The target is a DUF2911 domain-containing protein from Bacteroidota, and the binder is a 64-residue miniprotein.

Target sequence: MQKNIWIILAVSFLFACTNNGAGKKDTEQKKEVPPAAAAGQKSIPSEISKRVGNTTIKIAYTAPAVRGRVIWGKLVPYDKIWVTGAHNATSLEIGEDFRVGNKTIPAGKYALFTIPGKEQWTVILNKNWNQHQADDYKESDDMVRLKVEPKITEQVVERLKFEIDQTGERTANVIMSWEKIRVPFSIEIL

Starting binder sequence: MSEEEFQERKRNLEELLEEAEEEVGGDKAAAREIFREIYDLVFQGSKSPQSRALYAEYERRYSQ

Predicted complex (target, then binder):
């Protein structure tokens, strides 16, 4: 069960303001901060959607950053279930029945898990979409398991991202990219 | 989880944390947040007794 951190820190809006200094300009200098993925940055809730056919494919996820770390086999173990992101399971929602591989899947919202592998990845859609991490993952809830050959990219993708590329009137590729790995799979809207 | 798998993940966590702690320069609040992210990714929500004990140990370390 997800704990609420509803105590939205938006309340710590406390202030700024005390002009106690005497005109001395606030010249801070010196700090060579690494680029936008600076140390200490949290994973970012993210969402992408794309209209394909007469429906929308929607993906919601929490995007971690590389931050100079070894990802595959260390931060994200090989051969183990992964929520394909941080924290809550990545979700995929489609408003019409669709096909992945040779499986027809009813319209709905699903968790998008993966199992990273050195040579092949497994992409999984699972009907228990409302999970934090993989605590409650059950293979019996899988609607499809698809083996995918990952592509190795030349450039590092610092922040995990999903893309949806329409490939035909009713077809699209969903692509996860992070670090130097790109994992695509196809969806056909029925 | 097997003891071998737990030790491998524990080793990965420790190495990642050592690097992160150097980056945040002793800021314990920042280190704690980074620890939680790394732990969640490395252990993927494992409920094993060893994983939970390890989590509690690090939480005490950063909560002082």
């Amino acid at each position: 069960m997800q704990k609420n951190i509803w105590i939205i820190l938006a309340v710590s809006f406390l202030f700024a303001c005390t002009n106690n200094g005497a005109g001395k300009k606030d010249t801070e200098q010196k700090k060579e901060v690494p680029p936008a993925a600076a140390a200490g940055q949290k994973s970012i809730p993210s969402e992408i959607s794309k209209r394909v056919g007469n429906t929308t494919i929607k993906i919601a996820y929490t995007a971690p950053a590389v931050r100079g770390r070894v990802i595959w086999g260390k931060l994200v173990p090989y051969d183990k279930i992964w929520v394909t992101g941080a924290h809550n399971a990545t979700s995929l929602e489609i408003g019409e029945d669709f096909r992945v591989g040779n499986k027809t899947i009813p319209a709905g919202k699903y968790a998008l898990f993966t199992i990273p592998g050195k040579e092949q990845w497994t992409v999984i859609l699972n009907k228990n979409w409302n999970q934090h991490q993989a605590d409650d993952y059950k293979e019996s809830d899988d609607m499809v398991r698809l083996k995918v050959e990952p592509k190795i990219t030349e450039q590092v993708v610092e922040r995990l991202k999903f893309e949806i590329d329409q490939t035909g009137e009713r077809t699209a590729n969903v692509i996860m990219s992070w670090e130097k790995i790109r994992v695509p799979f196809s969806i056909e809207i029925l | 989880m097997s003891e071998e798998e737990f030790q491998e993940r524990k080793r990965n966590l420790e190495e990642l944390l050592e690097e992160a702690e150097e980056e945040v320069g002793g800021d314990k609040a920042a280190a704690r947040e980074i620890f939680r992210e790394i732990y969640d990714l490395v252990f993927q929500g494992s409920k094993s007794p060893q994983s939970r004990a390890l989590y509690a140990e690090y939480e005490r370390r950063y909560s002082q």

The structures and the changes in binding described here are all a computational model's predictions; none of them was measured.

The first variant combined two swaps, leucine 16 to methionine on helix 1 and glutamate 37 to asparagine on helix 2. The complex formed by the target and this double variant was predicted to be much looser than with the reference, which at this point was the starting binder, so the reference stayed as it was. Leu16 had packed on the target's Arg69, Lys74 and Leu75, while Glu37 had hydrogen-bonded to Ser43 and formed salt bridges with Arg67 and Arg69. The model gave no trustworthy pose for the variant, so its new contacts cannot be read. One likely factor is that asparagine has no charge to offer the two arginines.

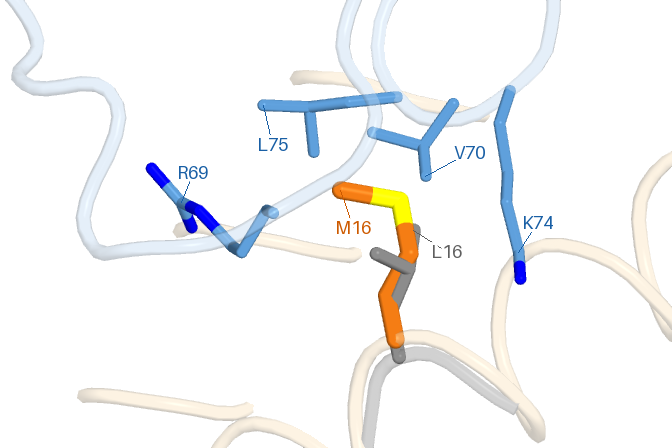
Close-up of leucine 16 to methionine (old side chain gray, new one orange, target residues blue), laid onto the earlier pose near the target's Arg69, Val70, Lys74 and Leu75. The close-ups each come from a single predicted structure, whose polar contacts are dashed; the text counts only contacts that most of the models share.

Next came leucine 41 to tyrosine, near the end of helix 2, with glycine 45 to histidine in the loop that follows. Introducing this pair was predicted to lower binding to the target by a wide margin, and neither swap was kept. In the reference, Leu41 packed on the target's Leu75, and Gly45 made only marginal contact with Gln133 and Asp135. The variant's pose was too uncertain to interpret. Both new side chains are bulkier, which may have been hard to accommodate, but the pair cannot be separated.

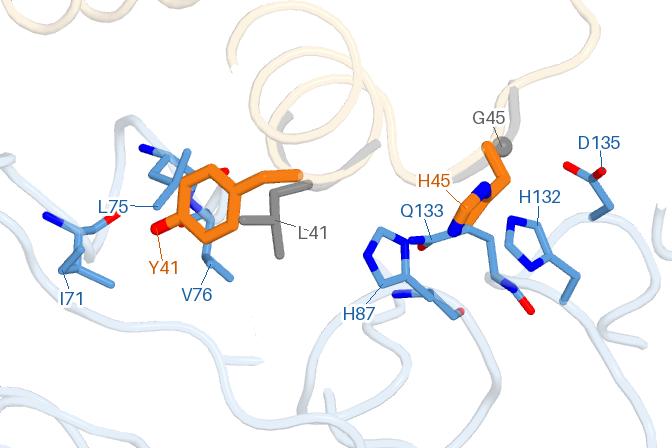
Close-up of leucine 41 to tyrosine and glycine 45 to histidine, laid onto the earlier pose near the target's Ile71, Leu75, Val76, His87, His132, Gln133 and Asp135.

The third variant carried asparagine 12 to glutamate on helix 1 and lysine 47 to tyrosine in the loop after helix 2. For this variant, the predicted binding affinity declined sharply, and the reference was unchanged. Asn12 had packed on the target's Lys74. Lys47 had packed on Asp135 and formed a salt bridge with Asp136. No reliable pose emerged for the variant. Tyrosine cannot replace lysine's positive charge opposite those aspartates, a plausible part of the loss.

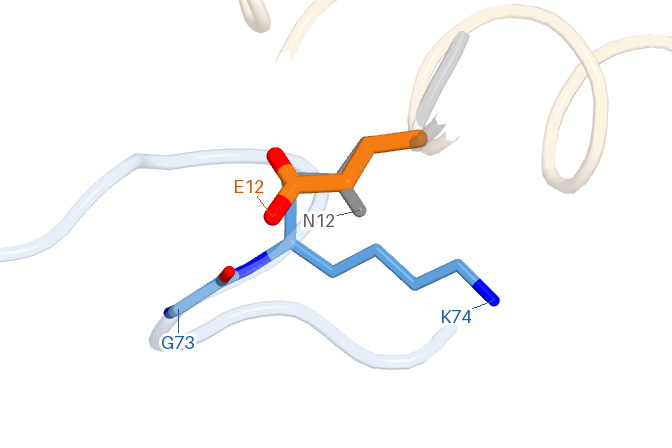
Close-up of asparagine 12 to glutamate, laid onto the earlier pose near the target's Gly73 and Lys74.

Two helix 1 swaps followed: glutamate 5 to glutamine and leucine 16 to tyrosine. Summary for the pair: a predicted setback, plain but not among the largest, and the reference stood. Glu5 had packed on the target's Lys80 and paired with its charge; Gln5 held no lasting contact. Tyr16 kept Leu16's packing on Arg69, Lys74 and Leu75, and its side chain added a hydrogen bond to the backbone of Val70. Elsewhere, Glu15 stopped packing on Lys74, although Glu23, Glu37 and Lys47 each gained a hydrogen bond. The lost charge pair at Lys80 may have outweighed these gains.

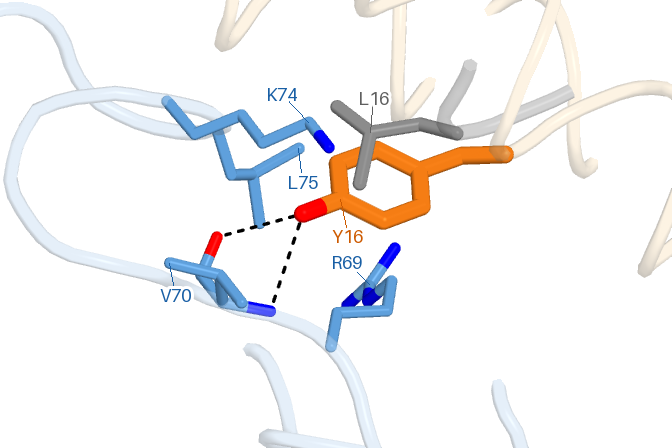
Close-up of leucine 16 to tyrosine near the target's Arg69, Val70, Lys74 and Leu75.

The same helix 1 position was then changed from leucine 16 to tryptophan, together with glutamate 37 to leucine on helix 2. The complex formed by the target and the binder bearing both swaps was predicted to be much looser than with the reference, which was retained. At stake were Leu16's packing on the target's Arg69, Lys74 and Leu75, and Glu37's bonds to Ser43, Arg67 and Arg69. The variant's pose could not be trusted. Leucine at 37 is nonpolar, so it could not have answered the arginines' charge.

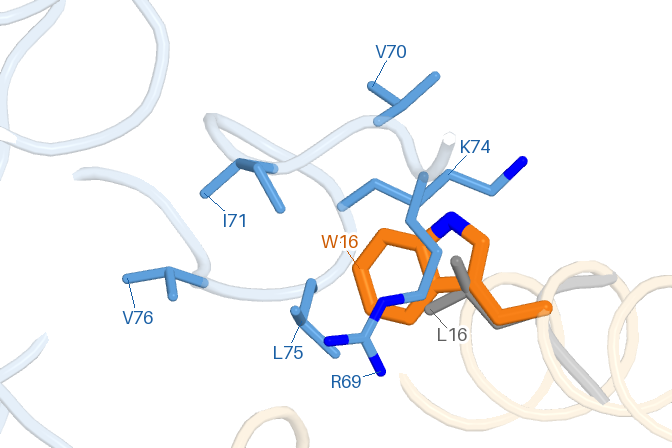
Close-up of leucine 16 to tryptophan, laid onto the earlier pose near the target's Arg69, Val70, Ile71, Lys74, Leu75 and Val76.

A single swap came next, lysine 47 to arginine in the loop after helix 2. Introducing it was predicted to leave binding to the target essentially intact, and with no gain to justify it, the swap was not adopted. Lys47 had packed on the target's Asp135 and formed a salt bridge with Asp136. Arg47 kept both contacts, extended the salt bridge to Asp135, and made a hydrogen bond to Asp135 through its own backbone. The preserved positive charge probably explains why so little changed.

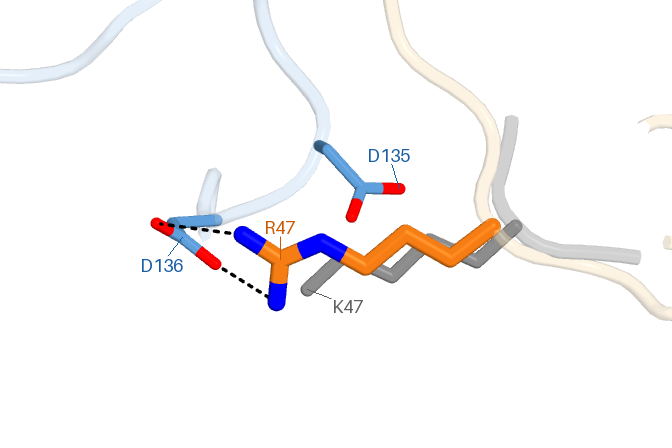
Close-up of lysine 47 to arginine near the target's Asp135 and Asp136.

Another variant joined asparagine 12 to alanine on helix 1 with isoleucine 34 to tryptophan on helix 2. For this variant, the predicted binding affinity held roughly steady, so the reference was not replaced. Ala12 still packed on the target's Lys74, as Asn12 had. Ile34 had only grazed Arg67, whereas Trp34 packed against it. Meanwhile, the binder's Ile38 lost its packing on Leu75. The gain at Arg67 and the loss at Leu75 may have cancelled out.

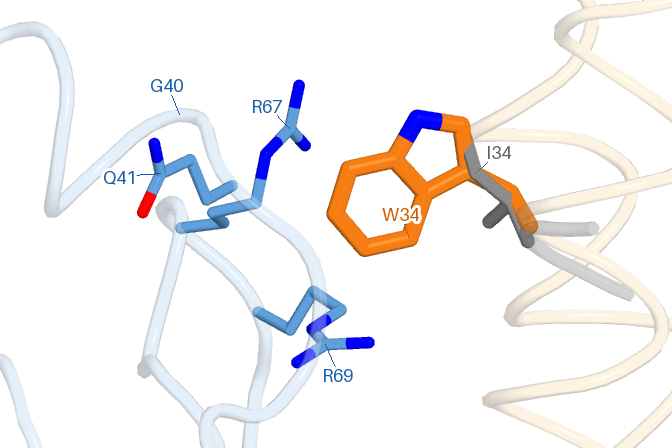
Close-up of isoleucine 34 to tryptophan near the target's Gly40, Gln41, Arg67 and Arg69.

Two arginines were then tried together: leucine 16 to arginine on helix 1 and isoleucine 34 to arginine on helix 2. Summary for the pair: a large predicted setback, with neither swap carried forward. Leu16 had packed on the target's Arg69, Lys74 and Leu75, and Ile34 had lightly touched Arg67. The model found no dependable pose for the variant. Both swaps brought positive charge towards positively charged target residues, so repulsion is a reasonable inference.

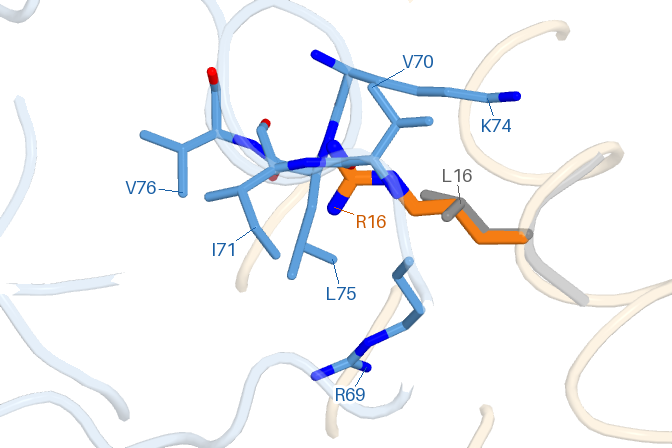
Close-up of leucine 16 to arginine, laid onto the earlier pose near the target's Arg69, Val70, Ile71, Lys74, Leu75 and Val76.

Position 34 on helix 2 was tested by itself with isoleucine 34 to leucine. The complex formed by the target and the binder bearing this swap was predicted to be tighter than with the reference, a plain gain, and Leu34 became part of the new reference. Ile34 had barely reached the target's Arg67; Leu34 packed on it. Glu37 also gained a side-chain hydrogen bond to the backbone of Ser43. Leucine's differently branched side chain probably covers the arginine better.

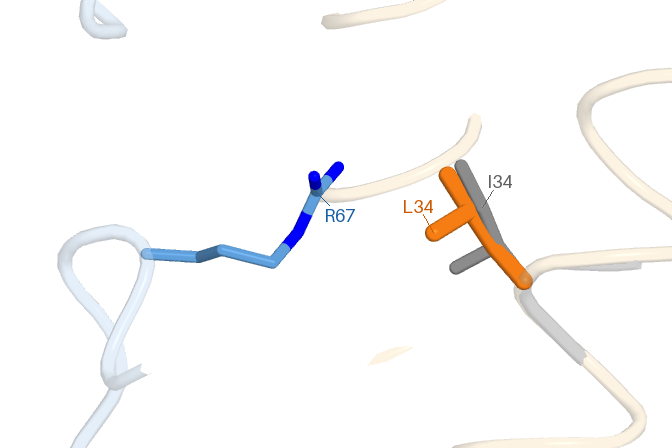
Close-up of isoleucine 34 to leucine, with the old binder laid onto the new pose, near the target's Arg67.

With Leu34 in place, glutamate 19 to aspartate on helix 1 was combined with glutamate 37 to arginine on helix 2. Introducing both was predicted to lower binding to the target greatly, and the reference kept both glutamates. Glu19 had only a slight contact with the target's Lys74. Glu37 had hydrogen bonds to Ser43, including its backbone, and a salt bridge with Arg69. The variant gave no pose worth interpreting. Arg37 would have set like charge against Arg69, the likelier source of trouble, though the swaps were not separated.

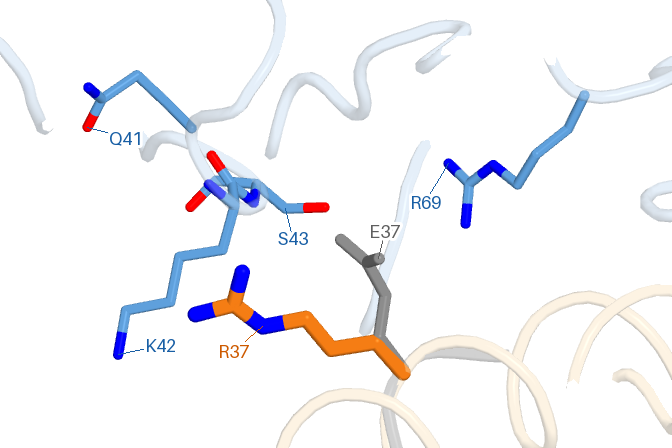
Close-up of glutamate 37 to arginine, laid onto the earlier pose near the target's Gln41, Lys42, Ser43 and Arg69.

Two more helix 1 glutamates were changed at once, glutamate 15 to methionine and glutamate 23 to serine. For this variant, the predicted binding affinity fell steeply, and the reference was kept. Glu15 had packed on the target's Lys74 and formed a salt bridge with it; Met15 merely brushed it. Glu23's salt bridge with Arg67 disappeared, and Ser23 found no stable partner. Glu37 picked up a salt bridge with Arg67, but Glu33 lost its own with Lys42. Losing negative charge opposite a basic surface probably mattered most.

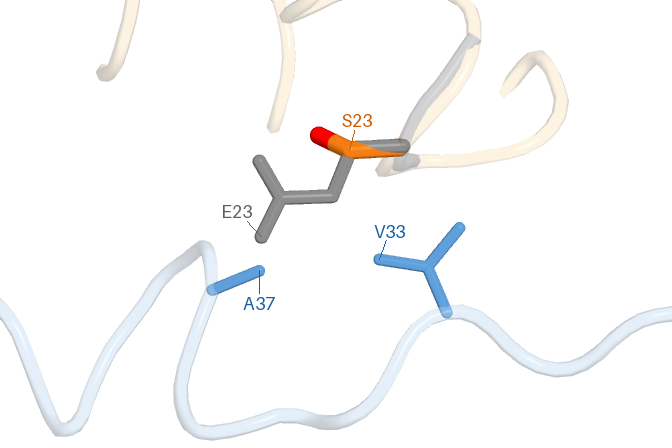
Close-up of glutamate 23 to serine, with the old binder laid onto the new pose, near the target's Val33 and Ala37.

The next pair reversed charge at two positions without lasting target contacts: glutamate 22 to lysine on helix 1 and glutamate 57 to lysine on helix 3. Summary for the pair: a predicted improvement of plain size, and both lysines joined the reference. Neither lysine gained a steady contact. Elsewhere, Asp40 began packing on the target's His87, Gln44 formed a backbone-to-backbone hydrogen bond with Ala134, and Lys47's backbone bonded to Asp135, while Glu37 lost its bond to Ser43's backbone. How the distant swaps produced these shifts is not clear from the contacts.

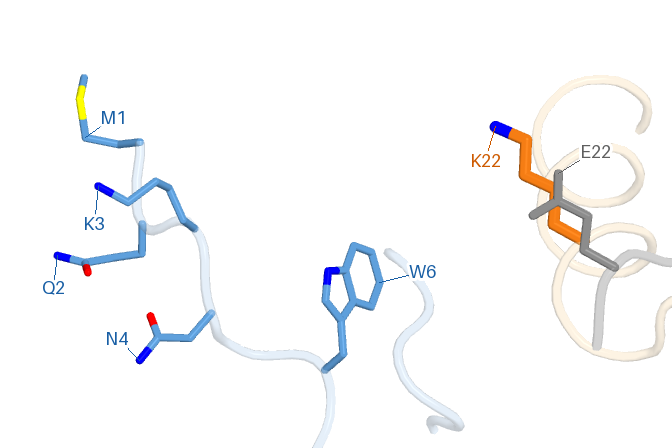
Close-up of glutamate 22 to lysine near the target's Met1, Gln2, Lys3, Asn4 and Trp6.

Glutamate 37 to proline, on helix 2, was then paired with serine 46 to alanine in the following loop. The complex formed by the target and this double variant was predicted to be looser than with the reference, which remained in place. Glu37's hydrogen bond to the target's Ser43 and salt bridge with Arg69 vanished, leaving Pro37 with a faint touch on His87. Ser46's marginal contact with Asp135 also went. Ile38 no longer packed on Leu75, and Asp40 lost its contacts with His87. Proline is uncharged and tends to disrupt helices, which may account for the wider losses.

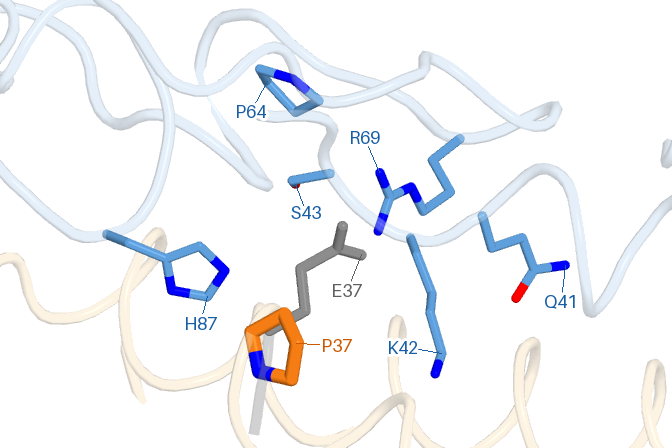
Close-up of glutamate 37 to proline near the target's Gln41, Lys42, Ser43, Pro64, Arg69 and His87.

Valine 24 to phenylalanine, at the end of helix 1, was tested alone. Introducing it was predicted to lower binding to the target, and Val24 was kept. Val24 had made only a glancing contact with the target's Ala39, while Phe24 packed on Ala37. The larger side chain therefore found a surface without any predicted benefit, and the contacts do not show why.

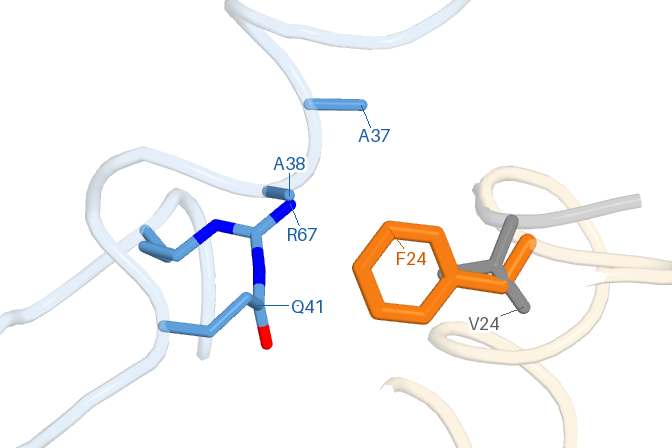
Close-up of valine 24 to phenylalanine, with the old binder laid onto the new pose, near the target's Ala37, Ala38, Gln41 and Arg67.

Leucine 41 to arginine on helix 2 came with glycine 45 to aspartate in the loop. For this variant, the predicted binding affinity dropped sharply, and the reference was left alone. Leu41 had packed on the target's Leu75 and Ala86. Arg41 still packed on Leu75 and hydrogen-bonded to Ser43, but contact with Ala86 was gone. Gly45's backbone hydrogen bond to Gln133 was also lost. The whole pose moved, costing Glu15, Glu37 and Asp40 contacts with Lys74, Ser43 and His87. A charged side chain probably suits this nonpolar spot poorly.

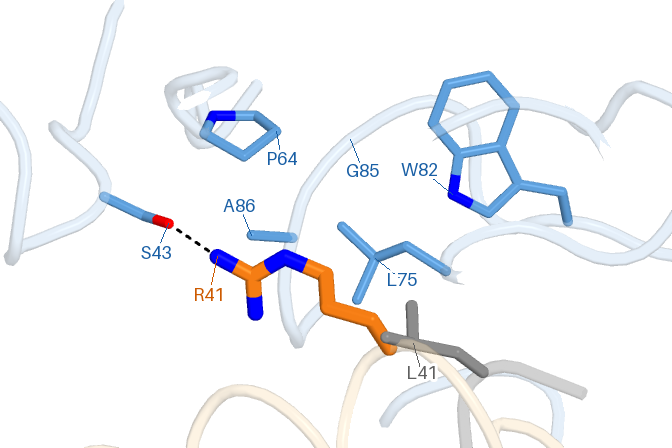
Close-up of leucine 41 to arginine near the target's Ser43, Pro64, Leu75, Trp82, Gly85 and Ala86.

Two aromatic swaps followed, glutamate 37 to phenylalanine on helix 2 and glutamine 44 to tyrosine in the loop. Summary for the pair: a large predicted setback, with both original residues retained. Besides Glu37's bonds to the target's Ser43 and Arg69, the reference had Gln44 packing on Trp82, hydrogen-bonding through its side chain to Val83's backbone, and pairing backbone-to-backbone with Ala134 and Asp135. The variant's placement was too unsure to show what replaced them. Phenylalanine's lack of charge opposite Arg69 is one probable cost.

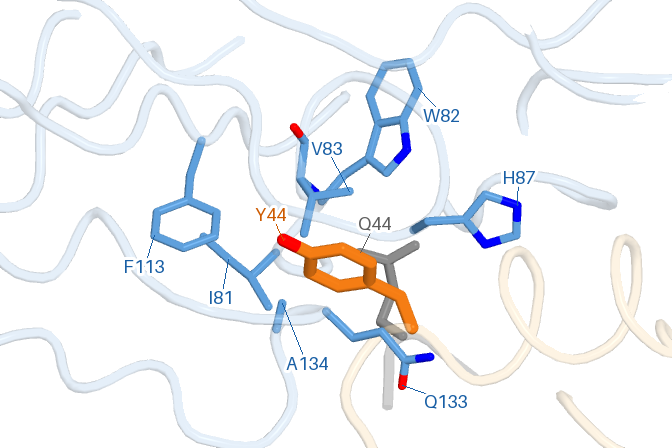
Close-up of glutamine 44 to tyrosine, laid onto the earlier pose near the target's Ile81, Trp82, Val83, His87, Phe113, Gln133 and Ala134.

The next swaps both lay away from the interface: leucine 17 to valine on helix 1 and tyrosine 55 to lysine on helix 3. The complex formed by the target and the binder bearing them was predicted to be tighter than with the reference, a plain gain, and both were carried forward. Neither position touched the target before or after. Asp40 began packing on the target's Gln133, but Glu5, Leu41 and Gln44 each lost one contact. That mixed balance does not explain the improvement.

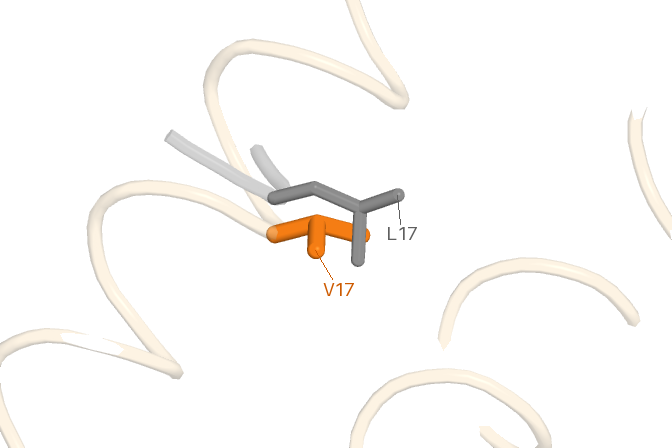
Close-up of leucine 17 to valine, with no target residue close enough to be drawn.

Serine 46 to glutamate in the loop was joined by serine 51 to alanine on helix 3. Introducing the pair was predicted to lower binding to the target, and both serines were kept. Neither position had a steady target contact in either version. Asp40 stopped packing on the target's His87, and Gln44's side chain lost its hydrogen bond to Val83's backbone. These losses fit the decline, but do not reveal which swap caused them.

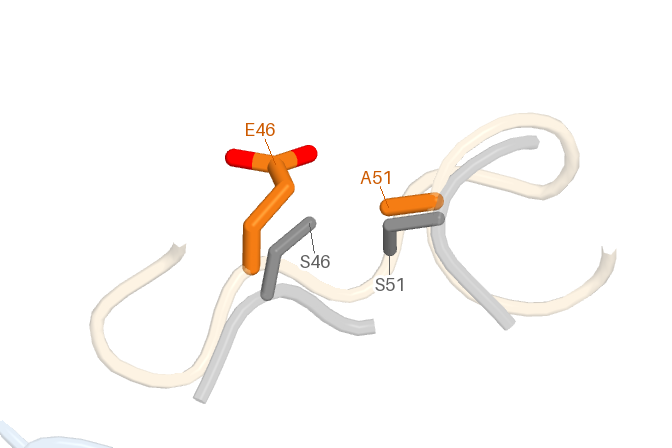
Close-up of serine 46 to glutamate and serine 51 to alanine, with no target residue close enough to be drawn.

The best design overall was therefore the reference carrying Leu34, Lys22, Lys57, Val17 and Lys55, predicted to bind far better than the starting binder.

Best binder sequence: MSEEEFQERKRNLEELVEEAEKEVGGDKAAARELFREIYDLVFQGSKSPQSRALKAKYERRYSQ

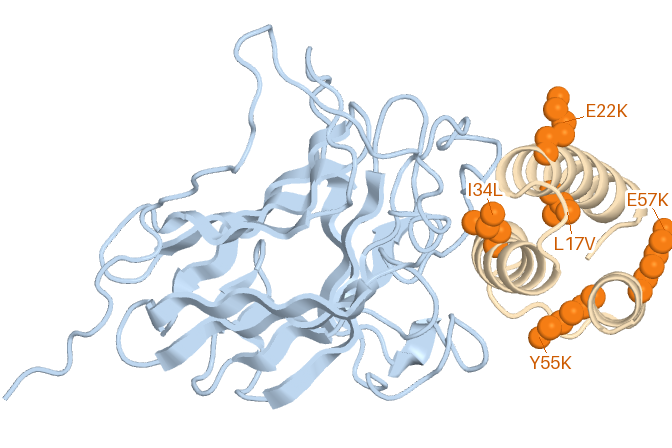
The whole final complex, with the target pale blue, the binder pale orange, and the side chains that differ from the start shown as orange spheres.

The predictions favor a binder that meets this target's basic surface with acidic side chains. Glu37, facing Ser43 and Arg69, was the most heavily tested: asparagine, leucine, arginine, proline and phenylalanine all fared worse, though always alongside another swap. Glu5, Glu15 and Glu23 appear to play similar roles opposite Lys80, Lys74 and Arg67, again on evidence from paired swaps. At the target's Asp135 and Asp136 the need reverses: position 47 tolerated arginine in place of lysine, while tyrosine appeared in a variant that failed badly in the model.

Around the target's Leu75, the predictions favor keeping Leu16 and Leu41; every replacement tried came in a losing pair, including nonpolar and aromatic ones at 16. Position 34 favors leucine against Arg67, the clearest single-swap gain, and arginine there is best avoided. Gln44 is worth keeping for its contacts with Trp82, Val83 and Gln133, though tyrosine was tried only with a Glu37 swap. Extra bulk at position 24 is also disfavored, even though it adds contact.

Finally, positions away from the interface deserve attention. Lysines at 22 and 57, then valine at 17 with lysine at 55, brought predicted gains as pairs, but neither their individual shares nor their mechanism is known.